Changing a minibinder against a Tat pathway signal protein

The target was a Tat pathway signal protein from Hyphomicrobiales.

Target sequence: MNKVEAAGESCRTYFLIENQKGESWRSLKLDLFALDTDGVAAKRLAVEVGPVPGRKTLIKLFDFPGLNCSRLGRVLLNDVLACEGAAGSREDCLSAVETASRIDAVSFAK

Starting binder: NNPPPIRIPFYPGDGQESLRRTLARLRAYAERKGSPAAARFARELEAGIARLDRLRPGEPFSFEMDQEQAALFERVYNEQ

This is the structural model for those sequences.
Amino acid sequence: MNKVEAAGESCRTYFLIENQKGESWRSLKLDLFALDTDGVAAKRLAVEVGPVPGRKTLIKLFDFPGLNCSRLGRVLLNDVLACEGAAGSREDCLSAVETASRIDAVSFAK
Amino acid sequence: NNPPPIRIPFYPGDGQESLRRTLARLRAYAERKGSPAAARFARELEAGIARLDRLRPGEPFSFEMDQEQAALFERVYNEQ
Repeated sequence: MNKVEAAGESCRTYFLIENQKGESWRSLKLDLFALDTDGVAAKRLAVEVGPVPGRKTLIKLFDFPGLNCSRLGRVLLNDVLACEGAAGSREDCLSAVETASRIDAVSFAK
Repeated sequence: NNPPPIRIPFYPGDGQESLRRTLARLRAYAERKGSPAAARFARELEAGIARLDRLRPGEPFSFEMDQEQAALFERVYNEQ
């Protein structure tokens, strides 16, 4: 049985995943932390955003369960958990990802 | 400037509402410019949102765009 109330208590956000280069990424798994408006860590998600074909952009949606969107203050890219693509090392993969946010009230930072 | 390989702009808030608002702006853009490509993109985005409306909680969603579509998506998102 679905727990509709829990899903209805989620904050559904979306990300564009833009591959700026011609080489495809077969996998890119991100470790995301959502901080509330008081700066307290509210939720963590490990998300697979790949595959990302070369020169393509994907729209992906992820639900932060148990988080009202009015309470979302900041999202951190804490780490890259898996990386299969053009970068040569895991450190290269983290540096290969630029984060941004489309509204000033909620940041997306590394 | 050498752009990063992967750029991830984040759109906080209700993604379905934001996508519907962007669709409306994309339709208006296509009409104003008389652009067949933008009109096709609007139809594709509408179909994508319809898929999203049918998703069960927790099911993944993905919608693919080429570079021109992505640039237009961001332009109309920011349109006043």

All structures and effects on binding described here were computed, not measured.

Consider P9->M. Relative to the starting binder, predicted affinity was greatly lowered. P9, in the binder's first strand, had made a backbone hydrogen bond with the target's L16 and rested against L16, E18 and R102. The methionine variant could not be placed reliably on the target, so the cause of the loss remained unclear.

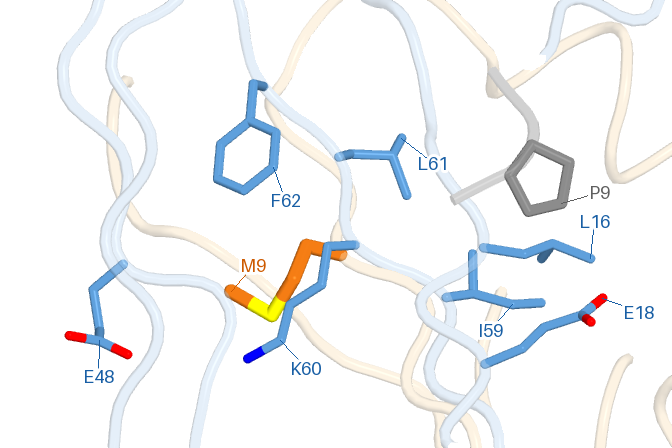
P9->M overlaid on the earlier pose near target L16 and E18, with the old side chain gray, the new one orange and target residues blue. Throughout, dashed lines are the polar contacts of just the one model drawn; the text goes by what most predictions agree on, which may be fewer bonds.

The variant D14->Q gave a large predicted loss. D14 sat in a binder loop and only grazed the target's R12 and C69. Its negative charge may have helped near that arginine or supported the loop, but the variant yielded no dependable complex in which to check.

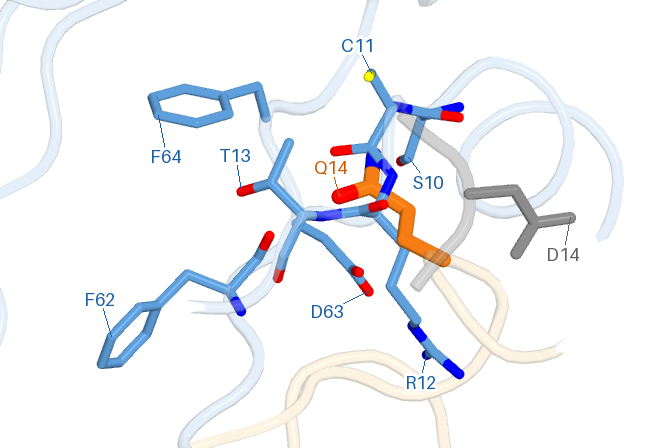
D14->Q overlaid on the earlier pose near target R12 and T13.

The modelled interaction between the target and the P3->N/Y77->R variant benefited. Binder position 3, in the opening loop, hardly met the target with either side chain. In the third helix, Y77 had lain against the target's R102, whereas R77 hydrogen-bonded to the target's Y14. The binder's P4 also settled against target A96 and V97, while its E74 lost a salt bridge to R102. Neither change could be credited alone, and both entered the working design.

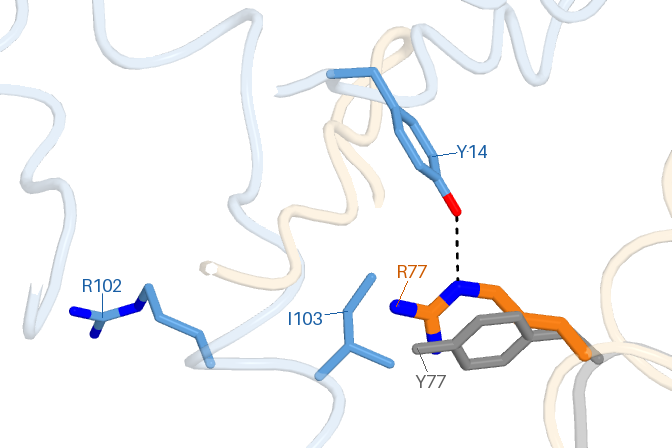
Y77->R with target Y14, R102 and I103.

Introducing R75->K into the working design kept its predicted affinity about the same. This position in the third helix had no lasting contact with the target before or after, so exchanging one positive side chain for another plausibly mattered little. The change was not kept.

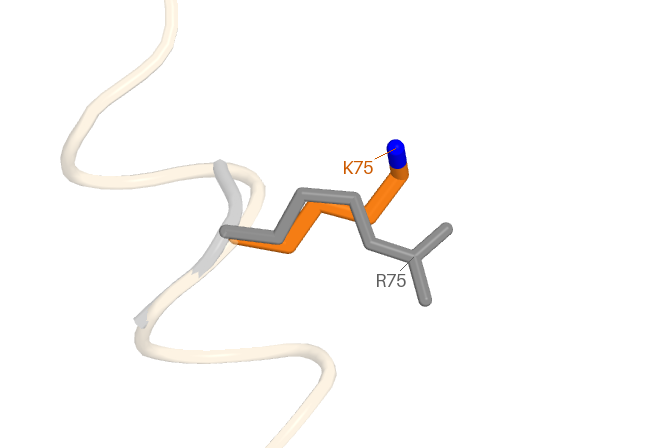
R75->K, with no target residue near enough to be shown.

For the N78->D variant, the computed strength of binding persisted. Neither asparagine nor aspartate at this position in the third helix engaged the target consistently. The added negative charge found no steady partner there, and the working design retained N78.

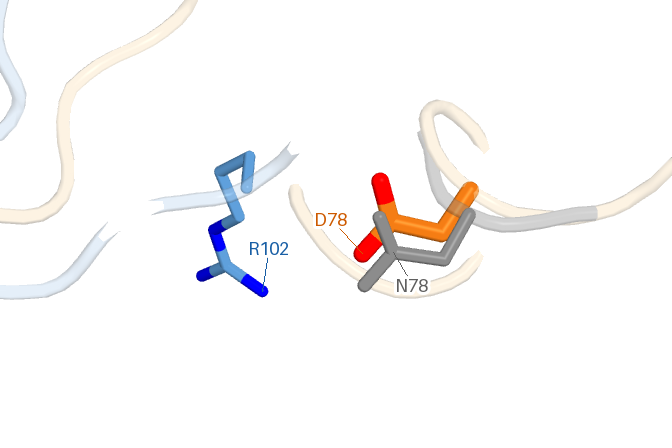
N78->D with target R102.

With I6->L/L45->Q/E64->N, predicted affinity fell far below that of the working design. I6, in the first strand, had nestled among the target's N19, W25, L28 and V97, and leucine no longer reached L28. In the second helix, Q45 gave up a glancing contact with target I59. In the second strand, N64 lacked the charge for E64's salt bridge to target K56. Poorer packing and the missing charge pair could both have contributed.

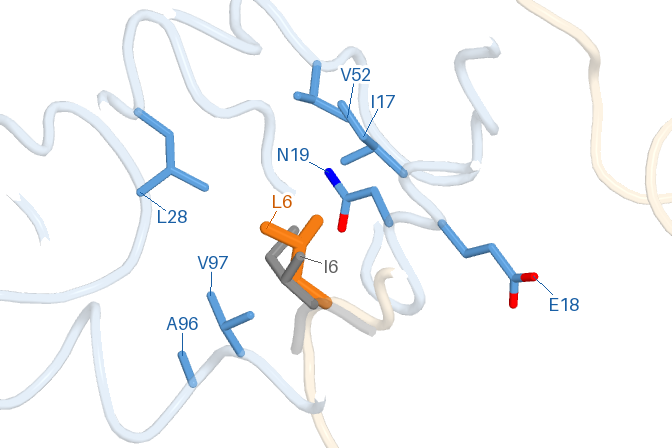
I6->L with target N19, L28 and V97.

The variant P5->E/F61->W came out at predicted parity. In the opening loop, E5 formed a salt bridge with the target's R90 but also approached its negative E23 and D92. In the second strand, W61 added packing on target I59 but lacked F61's backbone hydrogen bond with target L61. Gains and costs may have cancelled, and neither change was adopted.

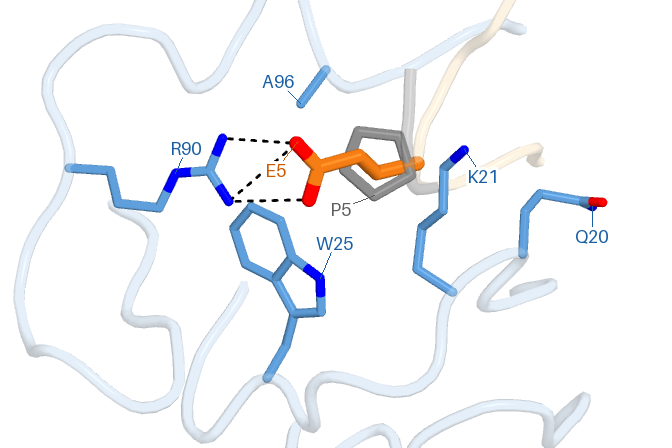
P5->E with target Q20, K21, W25 and R90.

The modelled interaction with the R7->K/I8->L/L19->Q variant suffered greatly. In the first strand, R7 had formed a salt bridge with the target's E98, and I8 had packed among its F15, I17, L30 and V97. L19, in the first helix, had covered target Y14 and I59. Reshaping one hydrophobic side chain and making another polar could have disturbed both patches, though the variant's placement was too uncertain to tell.

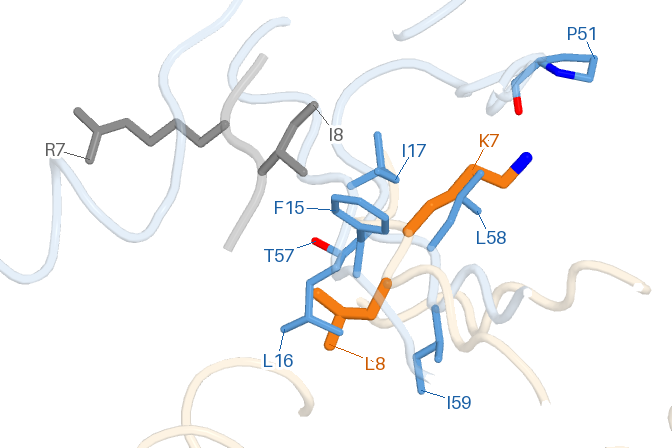
R7->K and I8->L overlaid on the earlier pose near target F15, L16 and I17.

Introducing I6->Q lowered the binder's predicted affinity. Glutamine preserved the backbone hydrogen bonds with the target's A96 and E98 and added a hydrogen bond to N19, but lost the packing on L28 and V97. As the only change in this variant, it suggested that a polar bond was poor compensation for isoleucine's fit against those hydrophobic residues.

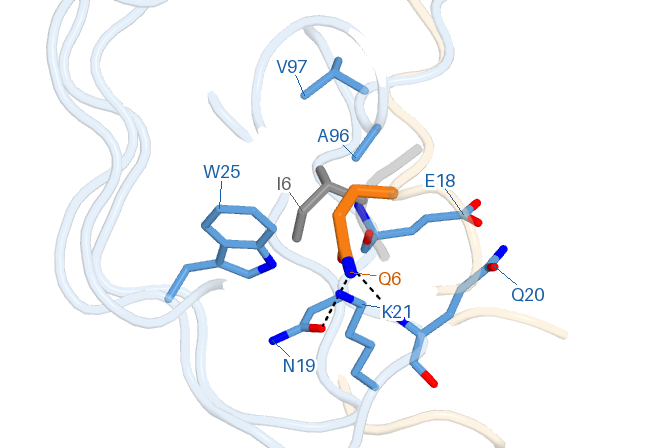
I6->Q with target N19, W25, A96 and V97.

For the P9->R variant, the computed strength of binding grew. Arginine kept the backbone bond with the target's L16, traded packing on L16 and E18 for packing on A100 and S101, and hydrogen-bonded to the backbone of A100. Since methionine had fared so badly in the starting binder, simply removing proline seemed insufficient, and arginine's polar tip may have made the difference. R9 joined the working design.

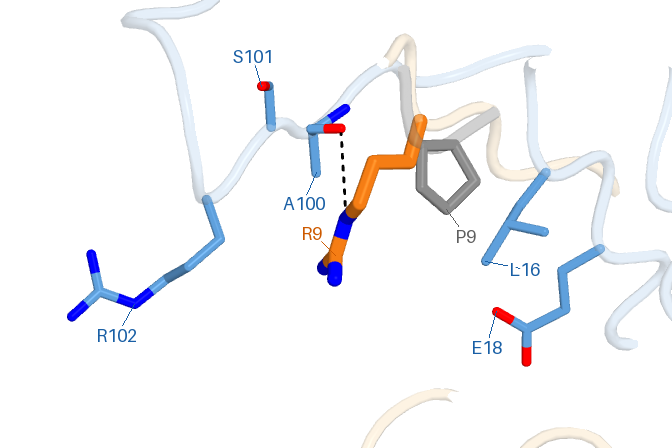
P9->R with target L16, A100, S101 and R102.

Consider I6->K/F61->W. Compared with the new working design, predicted affinity was lowered. K6 lost the packing on target L28 and V97 and the backbone bond with A96. W61 again touched target I59 while forgoing the backbone bond with L61. Tryptophan had been tolerated in an earlier variant, so a charged side chain at the hydrophobic site was the likelier cause.

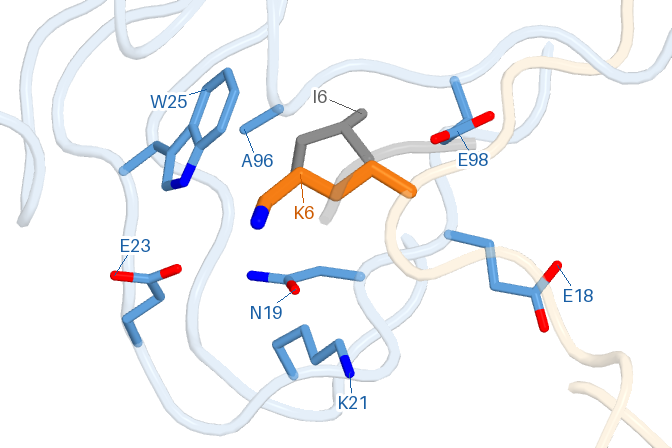
I6->K with target N19, W25, A96 and E98.

The variant I6->V/R7->S/F61->L gave a predicted loss. The shorter V6 still met the target's W25 and L28 but fell short of N19 and V97. S7 kept its backbone bond with target E18, yet lost arginine's salt bridge to E98 and hydrogen bond to Q20. L61 made the same contacts as the binder's original phenylalanine, which pointed toward the two smaller side chains in the first strand.

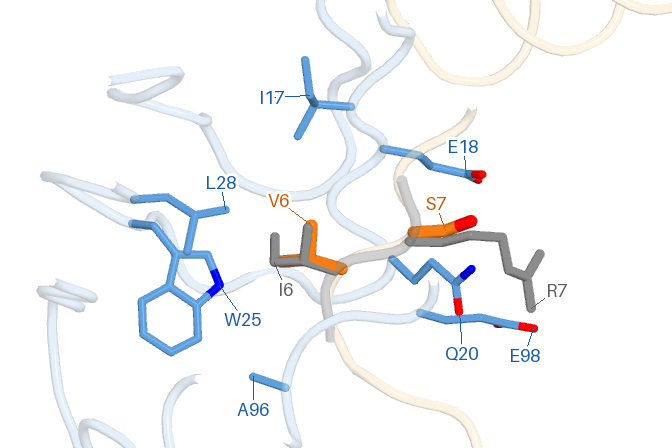
I6->V and R7->S with target E18, Q20, W25, L28 and E98.

The modelled interaction with the Y11->F/L52->V variant was essentially unaffected. At the end of the first strand, F11 stayed against the target's Y14 and L16 and added F15, although a backbone hydrogen bond to T13 disappeared. In the second helix, V52 touched target L61 just as leucine had. The aromatic ring at binder position 11 appeared to matter more than its hydroxyl. The working design stayed as it was.

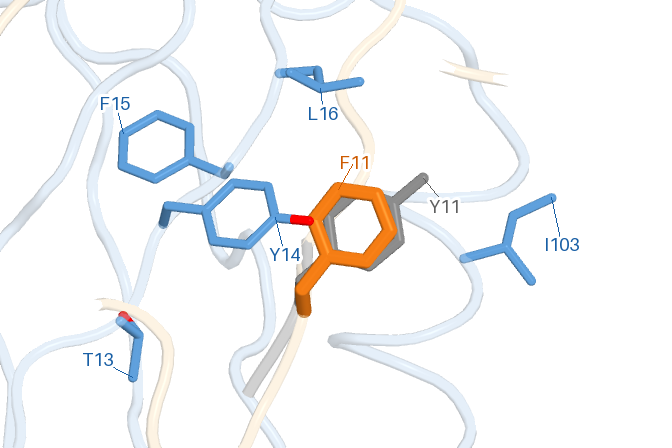
Y11->F with target T13, Y14, F15 and L16.

Introducing I6->V/Q67->W sharply lowered predicted affinity. Besides shortening the binder's side chain at position 6, it put a bulky ring in the third helix, where Q67 had leaned on the target's R55. No trustworthy arrangement of the two proteins emerged, so the effects could not be separated.

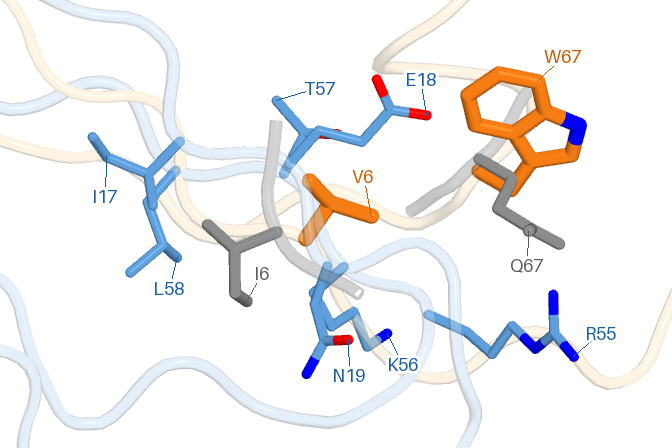
I6->V and Q67->W overlaid on the earlier pose near target N19 and R55.

For the P5->I/I6->L variant, the computed strength of binding shrank. I5 swapped packing on the target's A96 for a backbone bond with it, and L6 retained all of isoleucine's partners while adding target I17. Those contacts did not explain the decline. The neighboring binder residue P4 did lose its hold on target Q20 and V97, hinting that the loop had shifted.

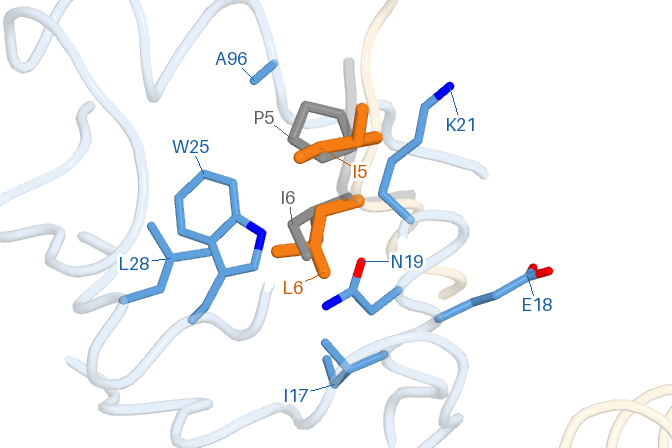
P5->I and I6->L with target I17, K21, W25, L28 and A96.

With R75->K/R77->Y/N78->D, predicted affinity rose, and all three changes were kept. K75 still stayed clear of the target. The restored Y77 gave up arginine's hydrogen bond to target Y14 and packed on target R102, which now also formed a salt bridge with the binder's D78. R75->K and N78->D had each been neutral in an earlier working design, and Y77->R had been part of a gain, so the benefit probably depended on context. Removing a positive charge beside D78 may have freed it to pair with R102.

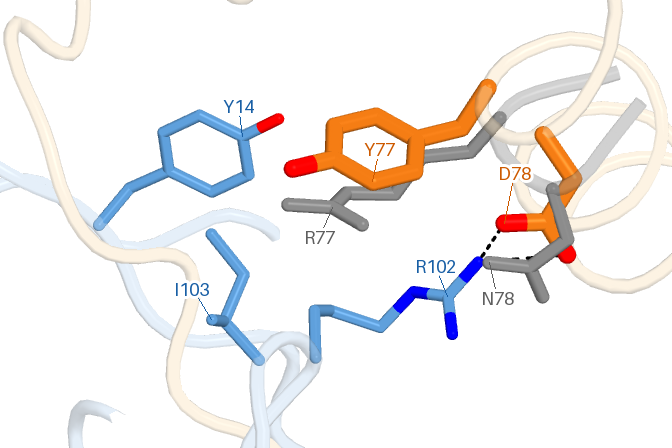
R77->Y and N78->D with target Y14, R102 and I103.

That variant was the best overall, with a confidently modelled interface and far better predicted binding than the start. Its net changes were P3->N/P9->R/R75->K/N78->D.

Final binder: NNNPPIRIRFYPGDGQESLRRTLARLRAYAERKGSPAAARFARELEAGIARLDRLRPGEPFSFEMDQEQAALFEKVYDEQ

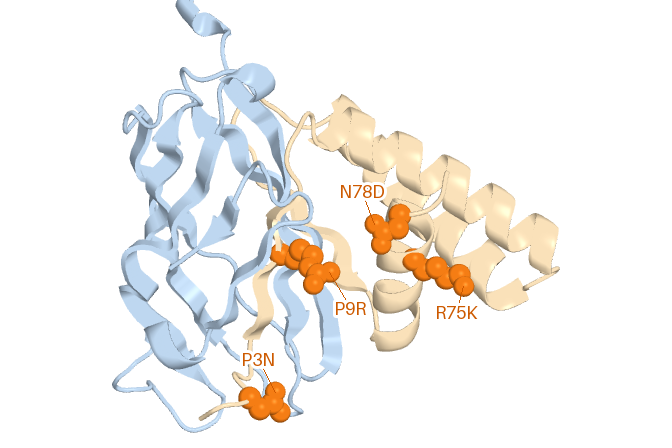
The final complex, with the target pale blue, the binder pale orange and side chains that differ from the start shown as orange spheres.

Against this target, the predictions favored a binder whose first strand made backbone bonds on both sides, with target Y14 to E18 and A96 to R102. Hydrophobic side chains at binder positions 6, 8 and 10 carried much of the packing. Isoleucine was preferred at 6, where every variant with a replacement lost ground. I8 and the untested F10 both lay against target F15 and F108. Long, positive arginines suited binder positions 7 and 9, and either tyrosine or phenylalanine served at 11.

Beyond that strand, the favored design covered target Y14, I59 and L61 with hydrophobic side chains such as the binder's L19, F63 and F73, and paired its E64 with target K56. It met target R102 with the aromatic Y77 and the acidic E74 and D78. Binder positions 52, 61 and 75 looked more forgiving. The predictions argued against polar or charged residues at binder position 6, methionine at 9 and glutamine at 14. Less certainly, because the changes came in groups, they discouraged altering R7, I8, L19 or E64, or placing tryptophan at 67.